Scientist: The surface this antibody Fv covers is mostly a long, acidic loop and a neighbouring strand and turn on an ArsR family transcriptional regulator from Burkholderiales.

The target is: MPLLRVLEVLANAQRLEILRKLKTPGSFPPQDEGDPLVDGVCVSSIQEGQGLAFSTTSKYLADLASVGLVTVKRAGRWSYYRRDERAIAALAKRMAREL

The starting antibody is: VH: QVQLVQSGAEVKKPGASVKVSCKAFGYTFTDHSIHWVRQAPGQGLEWVGWINPDAGRTNYAQKFQGRVTMTRDTSISTAYMELSRLRSDDTAVYYCARGTREGGRRIPGAYWGQGTMVTVSS VL: DIQMTQSPSSVSASVGDRVTIACRASQSVANWLNWYQQRPGKAPQLLIYAASNLHSGVPSRFSGSGSGTDFTLTINSLQPEDFATYYCQQLLISPRTFGGGTKLEIK

Co-folded model of the target and the binder:
Amino acid sequence: MPLLRVLEVLANAQRLEILRKLKTPGSFPPQDEGDPLVDGVCVSSIQEGQGLAFSTTSKYLADLASVGLVTVKRAGRWSYYRRDERAIAALAKRMAREL
Amino acid sequence: QVQLVQSGAEVKKPGASVKVSCKAFGYTFTDHSIHWVRQAPGQGLEWVGWINPDAGRTNYAQKFQGRVTMTRDTSISTAYMELSRLRSDDTAVYYCARGTREGGRRIPGAYWGQGTMVTVSS
Amino acid sequence: DIQMTQSPSSVSASVGDRVTIACRASQSVANWLNWYQQRPGKAPQLLIYAASNLHSGVPSRFSGSGSGTDFTLTINSLQPEDFATYYCQQLLISPRTFGGGTKLEIK
């Protein structure tokens, strides 16, 4: 993944905040099913926590996933997102080397 | 308007199985998960697990893992909980429950079935 | 598993009294806590969600507070219909454990 594409995805205040808040999944509103620490946080909880439209929330999460910073678990129409801590740690090391 | 209607009381012997049903009315069945909670006579509430009726995905409390099976039939908007190898301490009222959404906020535990008494006795 | 400890286990009170019920989690559950009322022979009914929000139709004499590990349900000016058992439940991680309950009895 080109570093520029990762940085373009991160160059948005809402996407950064989503990523940061996923460090403490309990900071999002409660969800009906799934464990936020194990399964991830569902899109509707992220939507509510950020005060965003559903389509915007889905797009931002897809953007983060497209550069490998979050993972998704799907169950029917339901999607749950978690940080990819290995990918984020690798990004931090990459930035230290290349910048 | 939202209603969860459960099957009738059951009397079982130790070692048998029981299958409790929970029929949903007044909403799109696959939009909300169903949670199962039990209450032994004179005791508190105990969470058993949940089922996502859209995908059929389940999660069970560890104490029931291997003995409980949660299923659904989306064509009749019905969830099921089957508990096998029954013991006398499985005697309880079994409830199904679902959440709701108010003002864009998810609210677990807003609707409950009437409960199903399961009695296990020798 | 997250252990939920309710206190007191029972309380005797009169109509018009103010009652406080405590719920403590063995580890942080953030604000992922519900309160329920259960009348004898009935299913539980949701009172408070996300620690402090009143469910639709719940009288304003009920309030919830707290976050993390320590939570409180307060009932101001008890009414005859408030004599019931009250449960907290954490919703952060499976099993979604309940407190042991608090039975509120008429004095």

How do they fit together?

Colleague: The structures are models, so every effect on binding is a prediction rather than a measurement. Numbering runs sequentially along each chain, not by an antibody scheme. The light chain lies along the target from Gly26 to Leu37. The heavy chain meets target Asp32 and Glu33 in that stretch, along with Glu48 and the turn around Arg77.

Scientist: How does light-chain A30H, in CDR-L1, change binding?

Colleague: It boosts predicted binding, and this mutant becomes the parent, the design that further mutations build on. Histidine rests against target Gly26 just as alanine does, while heavy-chain Arg106 loses its salt bridge to target Asp32. The contacts don't explain the gain.

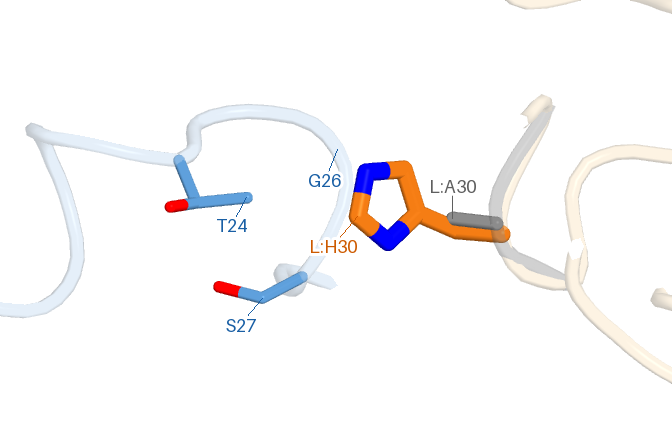
Light-chain A30H near target Thr24, Gly26 and Ser27, with the old side chain gray, the new one orange and target residues blue. Only one of the repeated predictions is pictured each time, with dashes for its possible hydrogen bonds; the discussion ignores those that don't recur across predictions.

Scientist: Following heavy-chain P108T, in CDR-H3, how does the mutant compare with the parent?

Colleague: It is predicted to bind far worse. Proline only grazes target Gln31 and Asp32, yet with threonine the pose shifts and heavy-chain His35 loses its hydrogen bond to the Asp32 backbone. Proline's rigid ring may hold CDR-H3 in a useful shape.

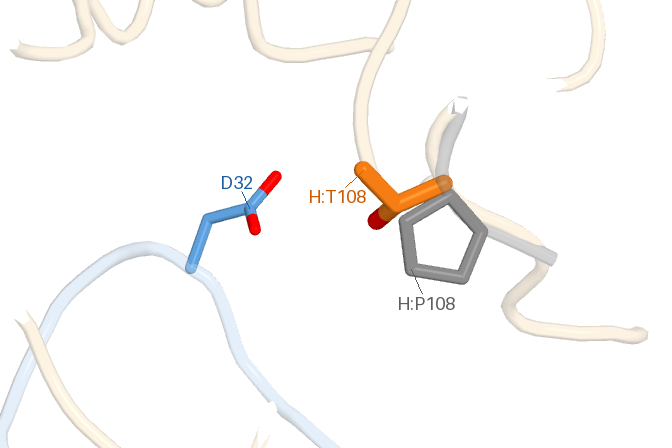
Heavy-chain P108T near target Asp32, with the old binder laid onto the new pose.

Scientist: Could light-chain L92F, in CDR-L3, strengthen binding?

Colleague: Yes, binding is expected to improve, and this mutant is the new parent. Leucine packs against target Pro36, whereas phenylalanine also reaches Gly26 and Leu37. The larger ring probably covers this nonpolar patch more fully.

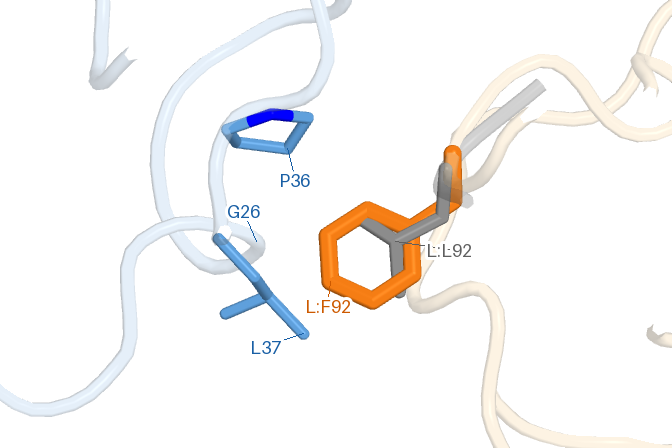
Light-chain L92F with target Gly26, Pro36 and Leu37.

Scientist: Is binding preserved, improved or reduced after heavy-chain R101E, in CDR-H3?

Colleague: Reduced, in the prediction. Neither side chain keeps a steady contact with the target, but heavy-chain Thr30 and Ser33 lose backbone hydrogen bonds to target Arg77 and Asp32, respectively. Reversing the charge may act indirectly, by unsettling CDR-H3 or weakening attraction to the acidic loop.

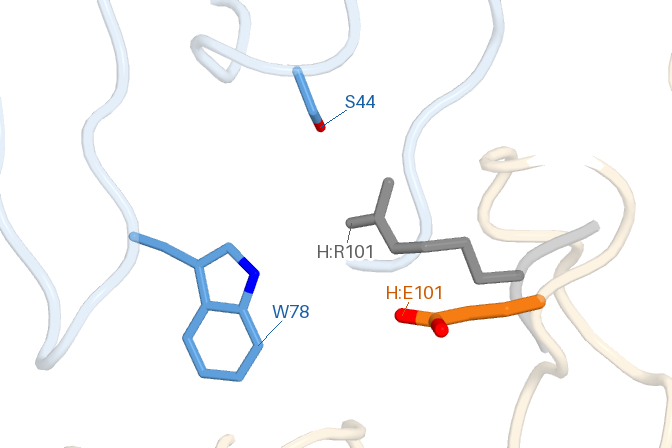
Heavy-chain R101E with target Ser44 and Trp78.

Scientist: Do heavy-chain D54T in CDR-H2 and G99S in CDR-H3 together compromise binding?

Colleague: Yes, predicted binding falls sharply. Heavy-chain Asp54 forms a salt bridge with target Arg77 and a hydrogen bond to its backbone, while threonine merely rests against it. Heavy-chain Ser99 gains a hydrogen bond to target Asp32, which glycine only brushes. Losing the charge pair or the glycine could each be costly, and this mutant can't separate them.

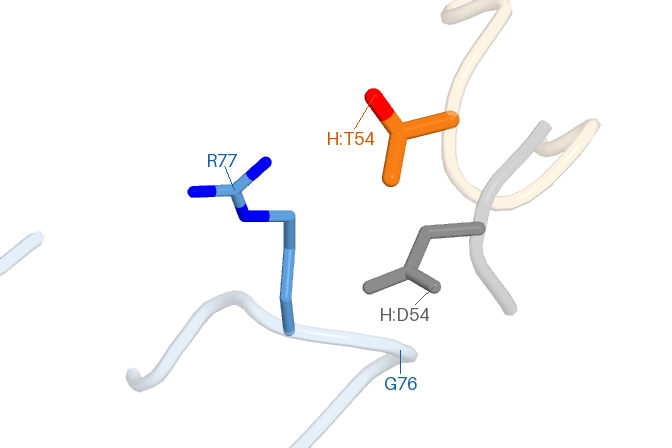
Heavy-chain D54T beside target Gly76 and Arg77.

Scientist: What does heavy-chain G99E do on its own?

Colleague: It severely erodes modelled binding. Glutamate finds no stable partner, and heavy-chain Thr30 stops hydrogen bonding to target Arg77. There may be little room for a side chain here, and an acid could also be repelled by target Asp32.

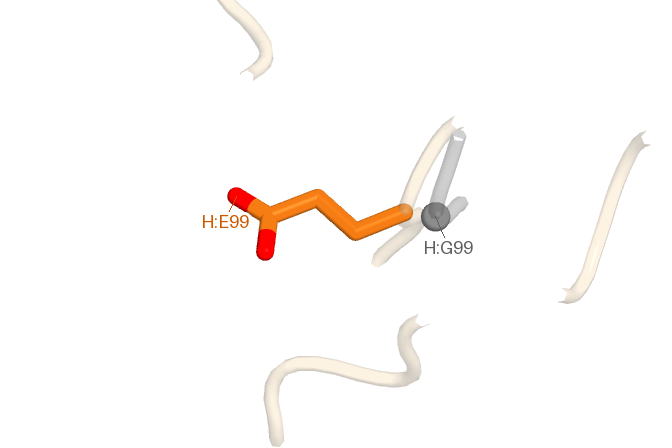
Heavy-chain G99E, with the old binder laid onto the new pose and no target residue close enough to draw.

Scientist: How does heavy-chain R106K, also in CDR-H3, compare with the parent?

Colleague: It is predicted to bind comparably, so the parent stays. Lysine gives up arginine's packing against target Trp78, but heavy-chain Glu102 moves against that ring, and the backbones of heavy-chain Thr100 and Arg101 bond to target Asp32. The loop seems able to compensate.

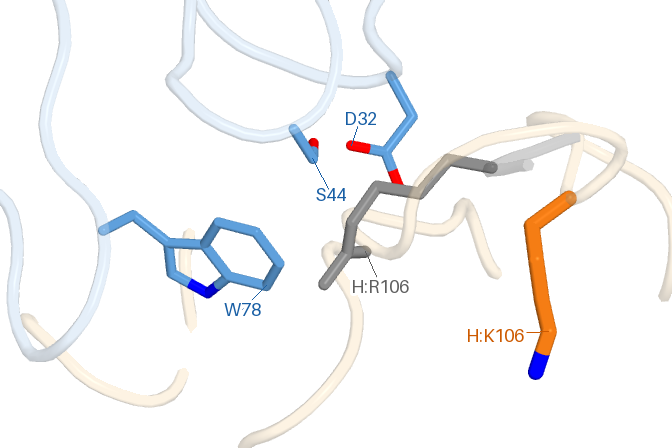
Heavy-chain R106K with target Asp32, Ser44 and Trp78.

Scientist: Could heavy-chain G99K with light-chain I93K, in CDR-L3, boost binding?

Colleague: No, the pair is expected to reduce it greatly. In the parent, the glycine skims target Asp32, and the isoleucine skims Asp35 and Leu37. The mutant can't be placed reliably on the target, so its contacts are unknown and neither lysine can be singled out.

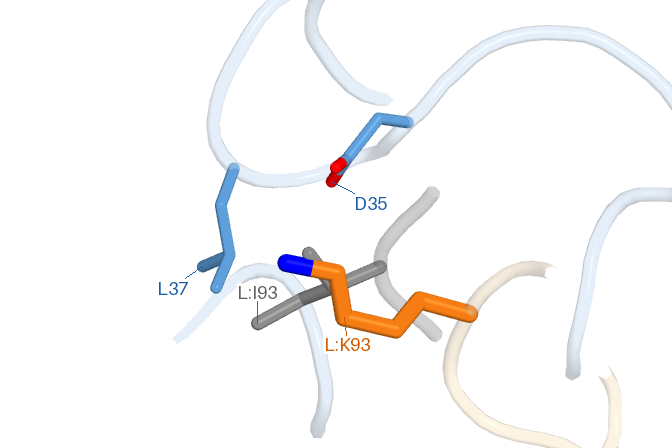
Light-chain I93K with target Asp35 and Leu37.

Scientist: Is binding preserved, improved or reduced with heavy-chain S33D in CDR-H1 plus N52H in CDR-H2?

Colleague: Greatly reduced, by prediction. The original serine and asparagine hydrogen bond to target Glu33. Aspartate only packs against it, and histidine just grazes target Ala75 and Tyr80. Taking hydrogen bonds away from a carboxylate while placing another acid beside it is a plausible cause, though each mutation's share is unclear.

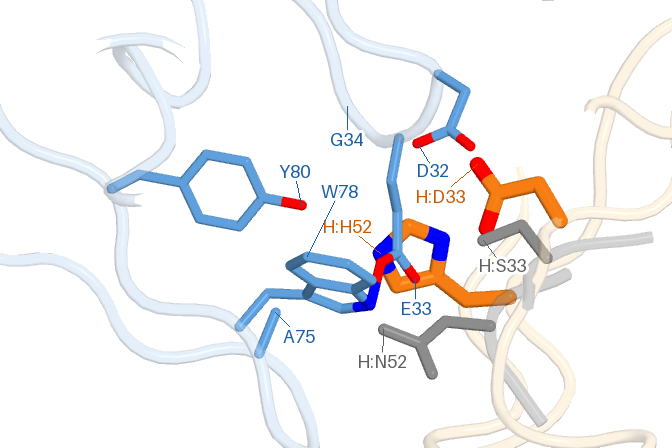
Heavy-chain S33D and N52H with target Asp32, Glu33, Ala75 and Tyr80.

Scientist: Does light-chain S94R, in CDR-L3, compromise binding?

Colleague: Yes, computed binding is far weaker. Serine holds target Asp35 through its backbone and its hydroxyl. Arginine bonds instead to the backbone of target Asp32 and Gly34, and heavy-chain Ser33 loses contacts with that loop. Its charge looks suitable, but arginine is probably too long to take serine's place.

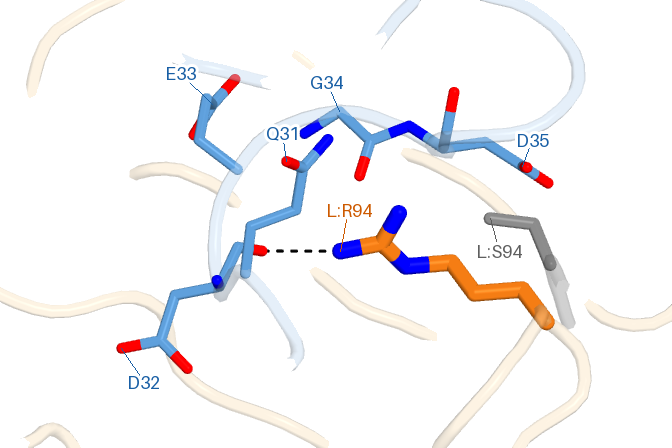
Light-chain S94R along target Gln31 through Asp35.

Scientist: How does heavy-chain W50N, in CDR-H2, change things?

Colleague: It leaves predicted binding about as it is, and isn't kept. Tryptophan lies against target Glu33 and Gly34, whereas asparagine hardly reaches Glu33. A large ring apparently adds little on this polar stretch.

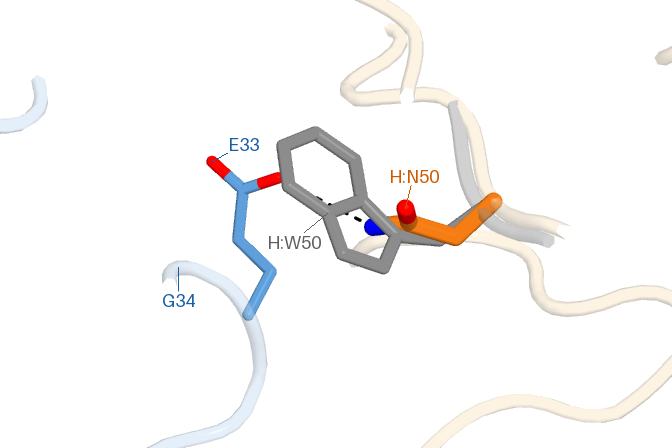
Heavy-chain W50N beside target Glu33 and Gly34.

Scientist: After light-chain I93F, how does the mutant compare?

Colleague: It binds comparably in the model, so isoleucine stays. Phenylalanine turns a glancing touch on target Leu37 into real packing, but light-chain Ser94 loses its hydrogen bonds to target Asp35. The gain and loss may cancel.

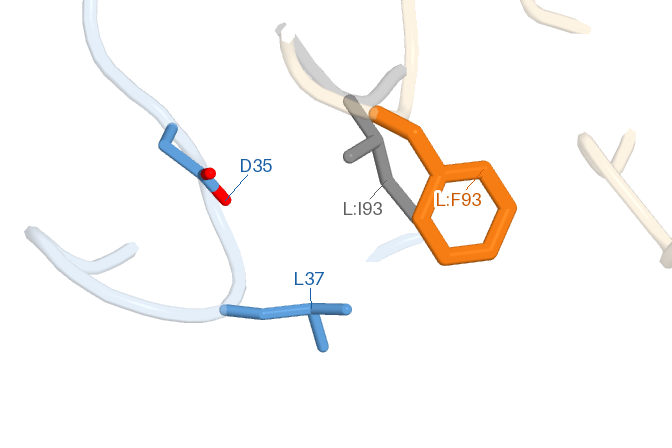
Light-chain I93F with target Asp35 and Leu37.

Scientist: Could light-chain R96T, in CDR-L3, improve binding?

Colleague: No, a large drop is predicted. Arginine donates hydrogen bonds to the backbone of target Gln31 and Asp32, while threonine makes no lasting contact. It is presumably too short to reach those carbonyls.

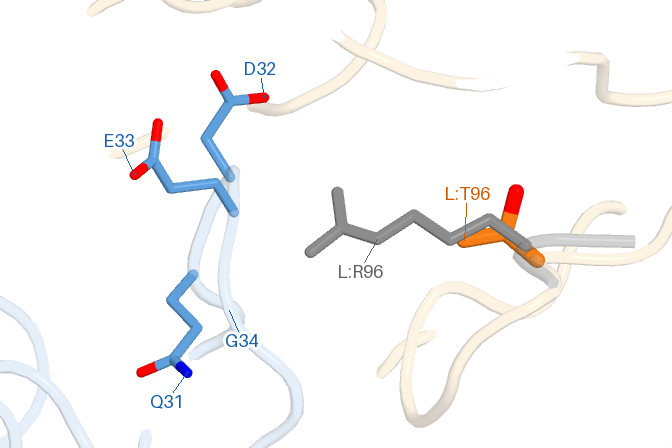
Light-chain R96T with target Gln31 through Gly34.

Scientist: Does binding hold, rise or fall with heavy-chain S33A and, in CDR-H2, A55S?

Colleague: It falls steeply in the prediction. Heavy-chain Ala33 packs against target Asp32 but lacks serine's hydrogen bonds to Asp32 and Glu33. Heavy-chain Ser55 loses alanine's contact with target Ala75. Either loss could contribute.

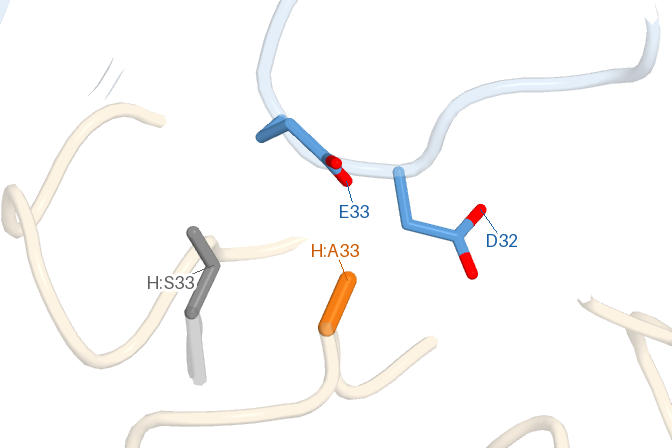
Heavy-chain S33A beside target Asp32 and Glu33.

Scientist: Does heavy-chain A55E alone compromise binding?

Colleague: No, it is predicted to roughly match the parent, which stays. Glutamate keeps the packing against target Ala75 and adds Gly76, but brings its negative charge close to target Glu33. Repulsion may offset the extra contact.

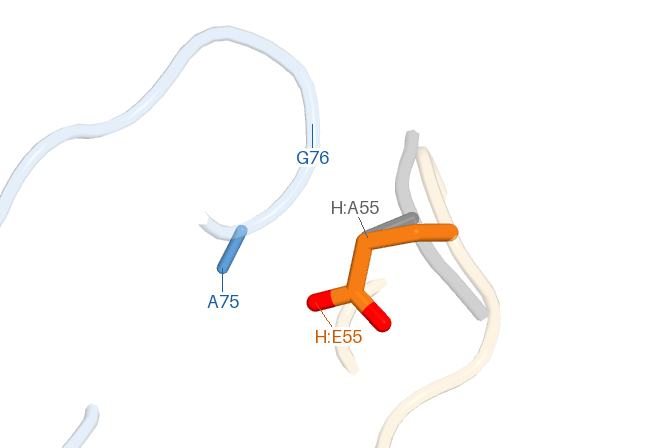
Heavy-chain A55E with target Ala75 and Gly76.

Scientist: What does heavy-chain S33N do to binding?

Colleague: It erodes predicted binding. Asparagine bonds to the backbone of target Asp32 but gives up serine's contacts with Glu33, and heavy-chain His35 switches from the Asp32 backbone to its side chain. Serine may fit because it is both small and able to donate a hydrogen bond.

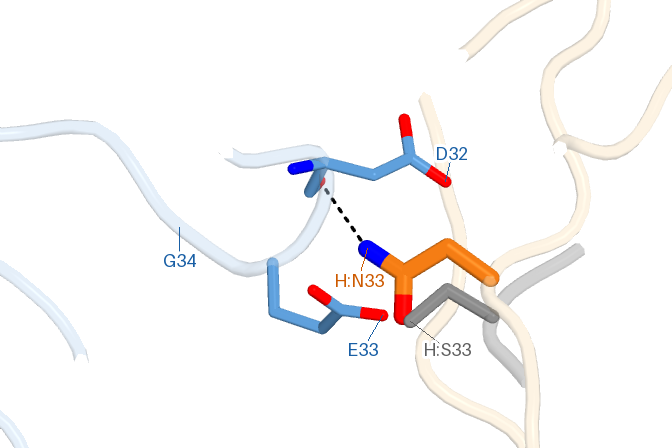
Heavy-chain S33N with target Asp32, Glu33 and Gly34.

Scientist: Following heavy-chain H32G, in CDR-H1, together with light-chain I93N, how does the mutant compare with the parent?

Colleague: It is predicted to bind better, and both mutations are kept. Like histidine, glycine only brushes target Asp32, and it also grazes Trp78. Asparagine keeps isoleucine's faint touch on target Asp35 but leaves Leu37. Meanwhile, heavy-chain Ser33 trades its hydrogen bond to target Glu33 for added bonding to Asp32. Glycine may let its neighbour settle differently, but neither mutation can take the credit alone.

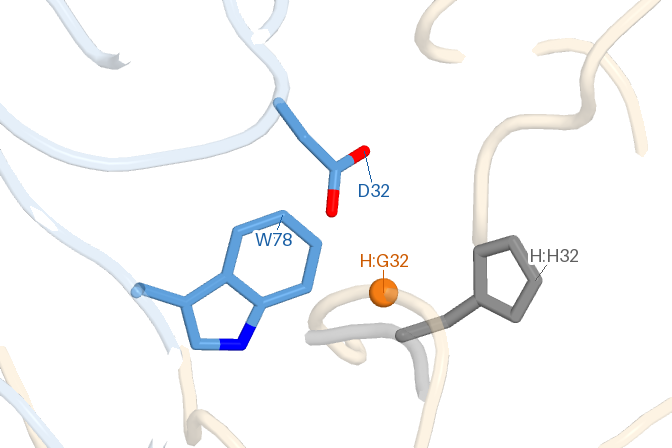
Heavy-chain H32G with target Asp32 and Trp78.

Scientist: Which design comes out best overall?

Colleague: The one carrying heavy-chain H32G and light-chain A30H, L92F and I93N. It is predicted to bind far better than the starting antibody, and its interface is modelled with confidence.

Its sequence is: VH: QVQLVQSGAEVKKPGASVKVSCKAFGYTFTDGSIHWVRQAPGQGLEWVGWINPDAGRTNYAQKFQGRVTMTRDTSISTAYMELSRLRSDDTAVYYCARGTREGGRRIPGAYWGQGTMVTVSS VL: DIQMTQSPSSVSASVGDRVTIACRASQSVHNWLNWYQQRPGKAPQLLIYAASNLHSGVPSRFSGSGSGTDFTLTINSLQPEDFATYYCQQLFNSPRTFGGGTKLEIK

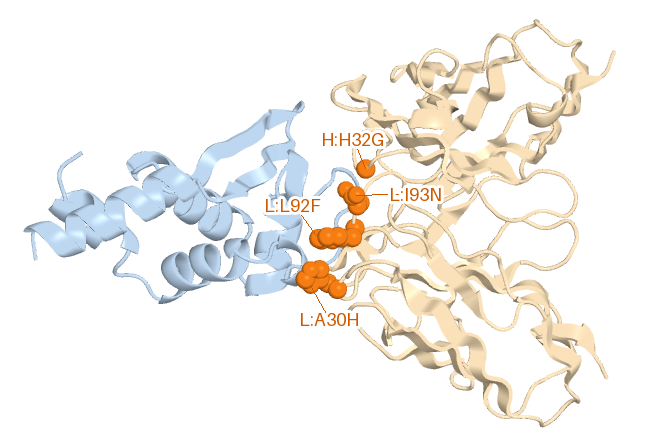
The whole final complex, with the target pale blue, the binder pale orange and side chains that differ from the start as orange spheres.

Scientist: So what does this target want from a binder?

Colleague: The predictions favor well-placed hydrogen bonds to the target loop from Gln31 to Asp35. That means small serines at heavy-chain 33 and light-chain 94, and a long arginine at light-chain 96, with heavy-chain His35 also meeting the loop's backbone. They favor an aromatic ring at light-chain 92, over target Gly26, Pro36 and Leu37, next to the surface that light-chain Trp32 covers. Histidine is preferred to alanine at light-chain 30.

Heavy-chain Asn52 against target Glu33 and heavy-chain Asp54 against target Arg77 look worth keeping, as does heavy-chain Gly32 with light-chain Asn93, though that evidence comes from paired mutations. Heavy-chain 50, 55 and 106 each tolerate a substitution.

The predictions argue against replacing heavy-chain Gly99 or Pro108, however little they touch, and against an acid at heavy-chain 99 or 101. Nor do they reward simply adding positive charge near the acidic loop, where a side chain's size and reach appear to matter as well.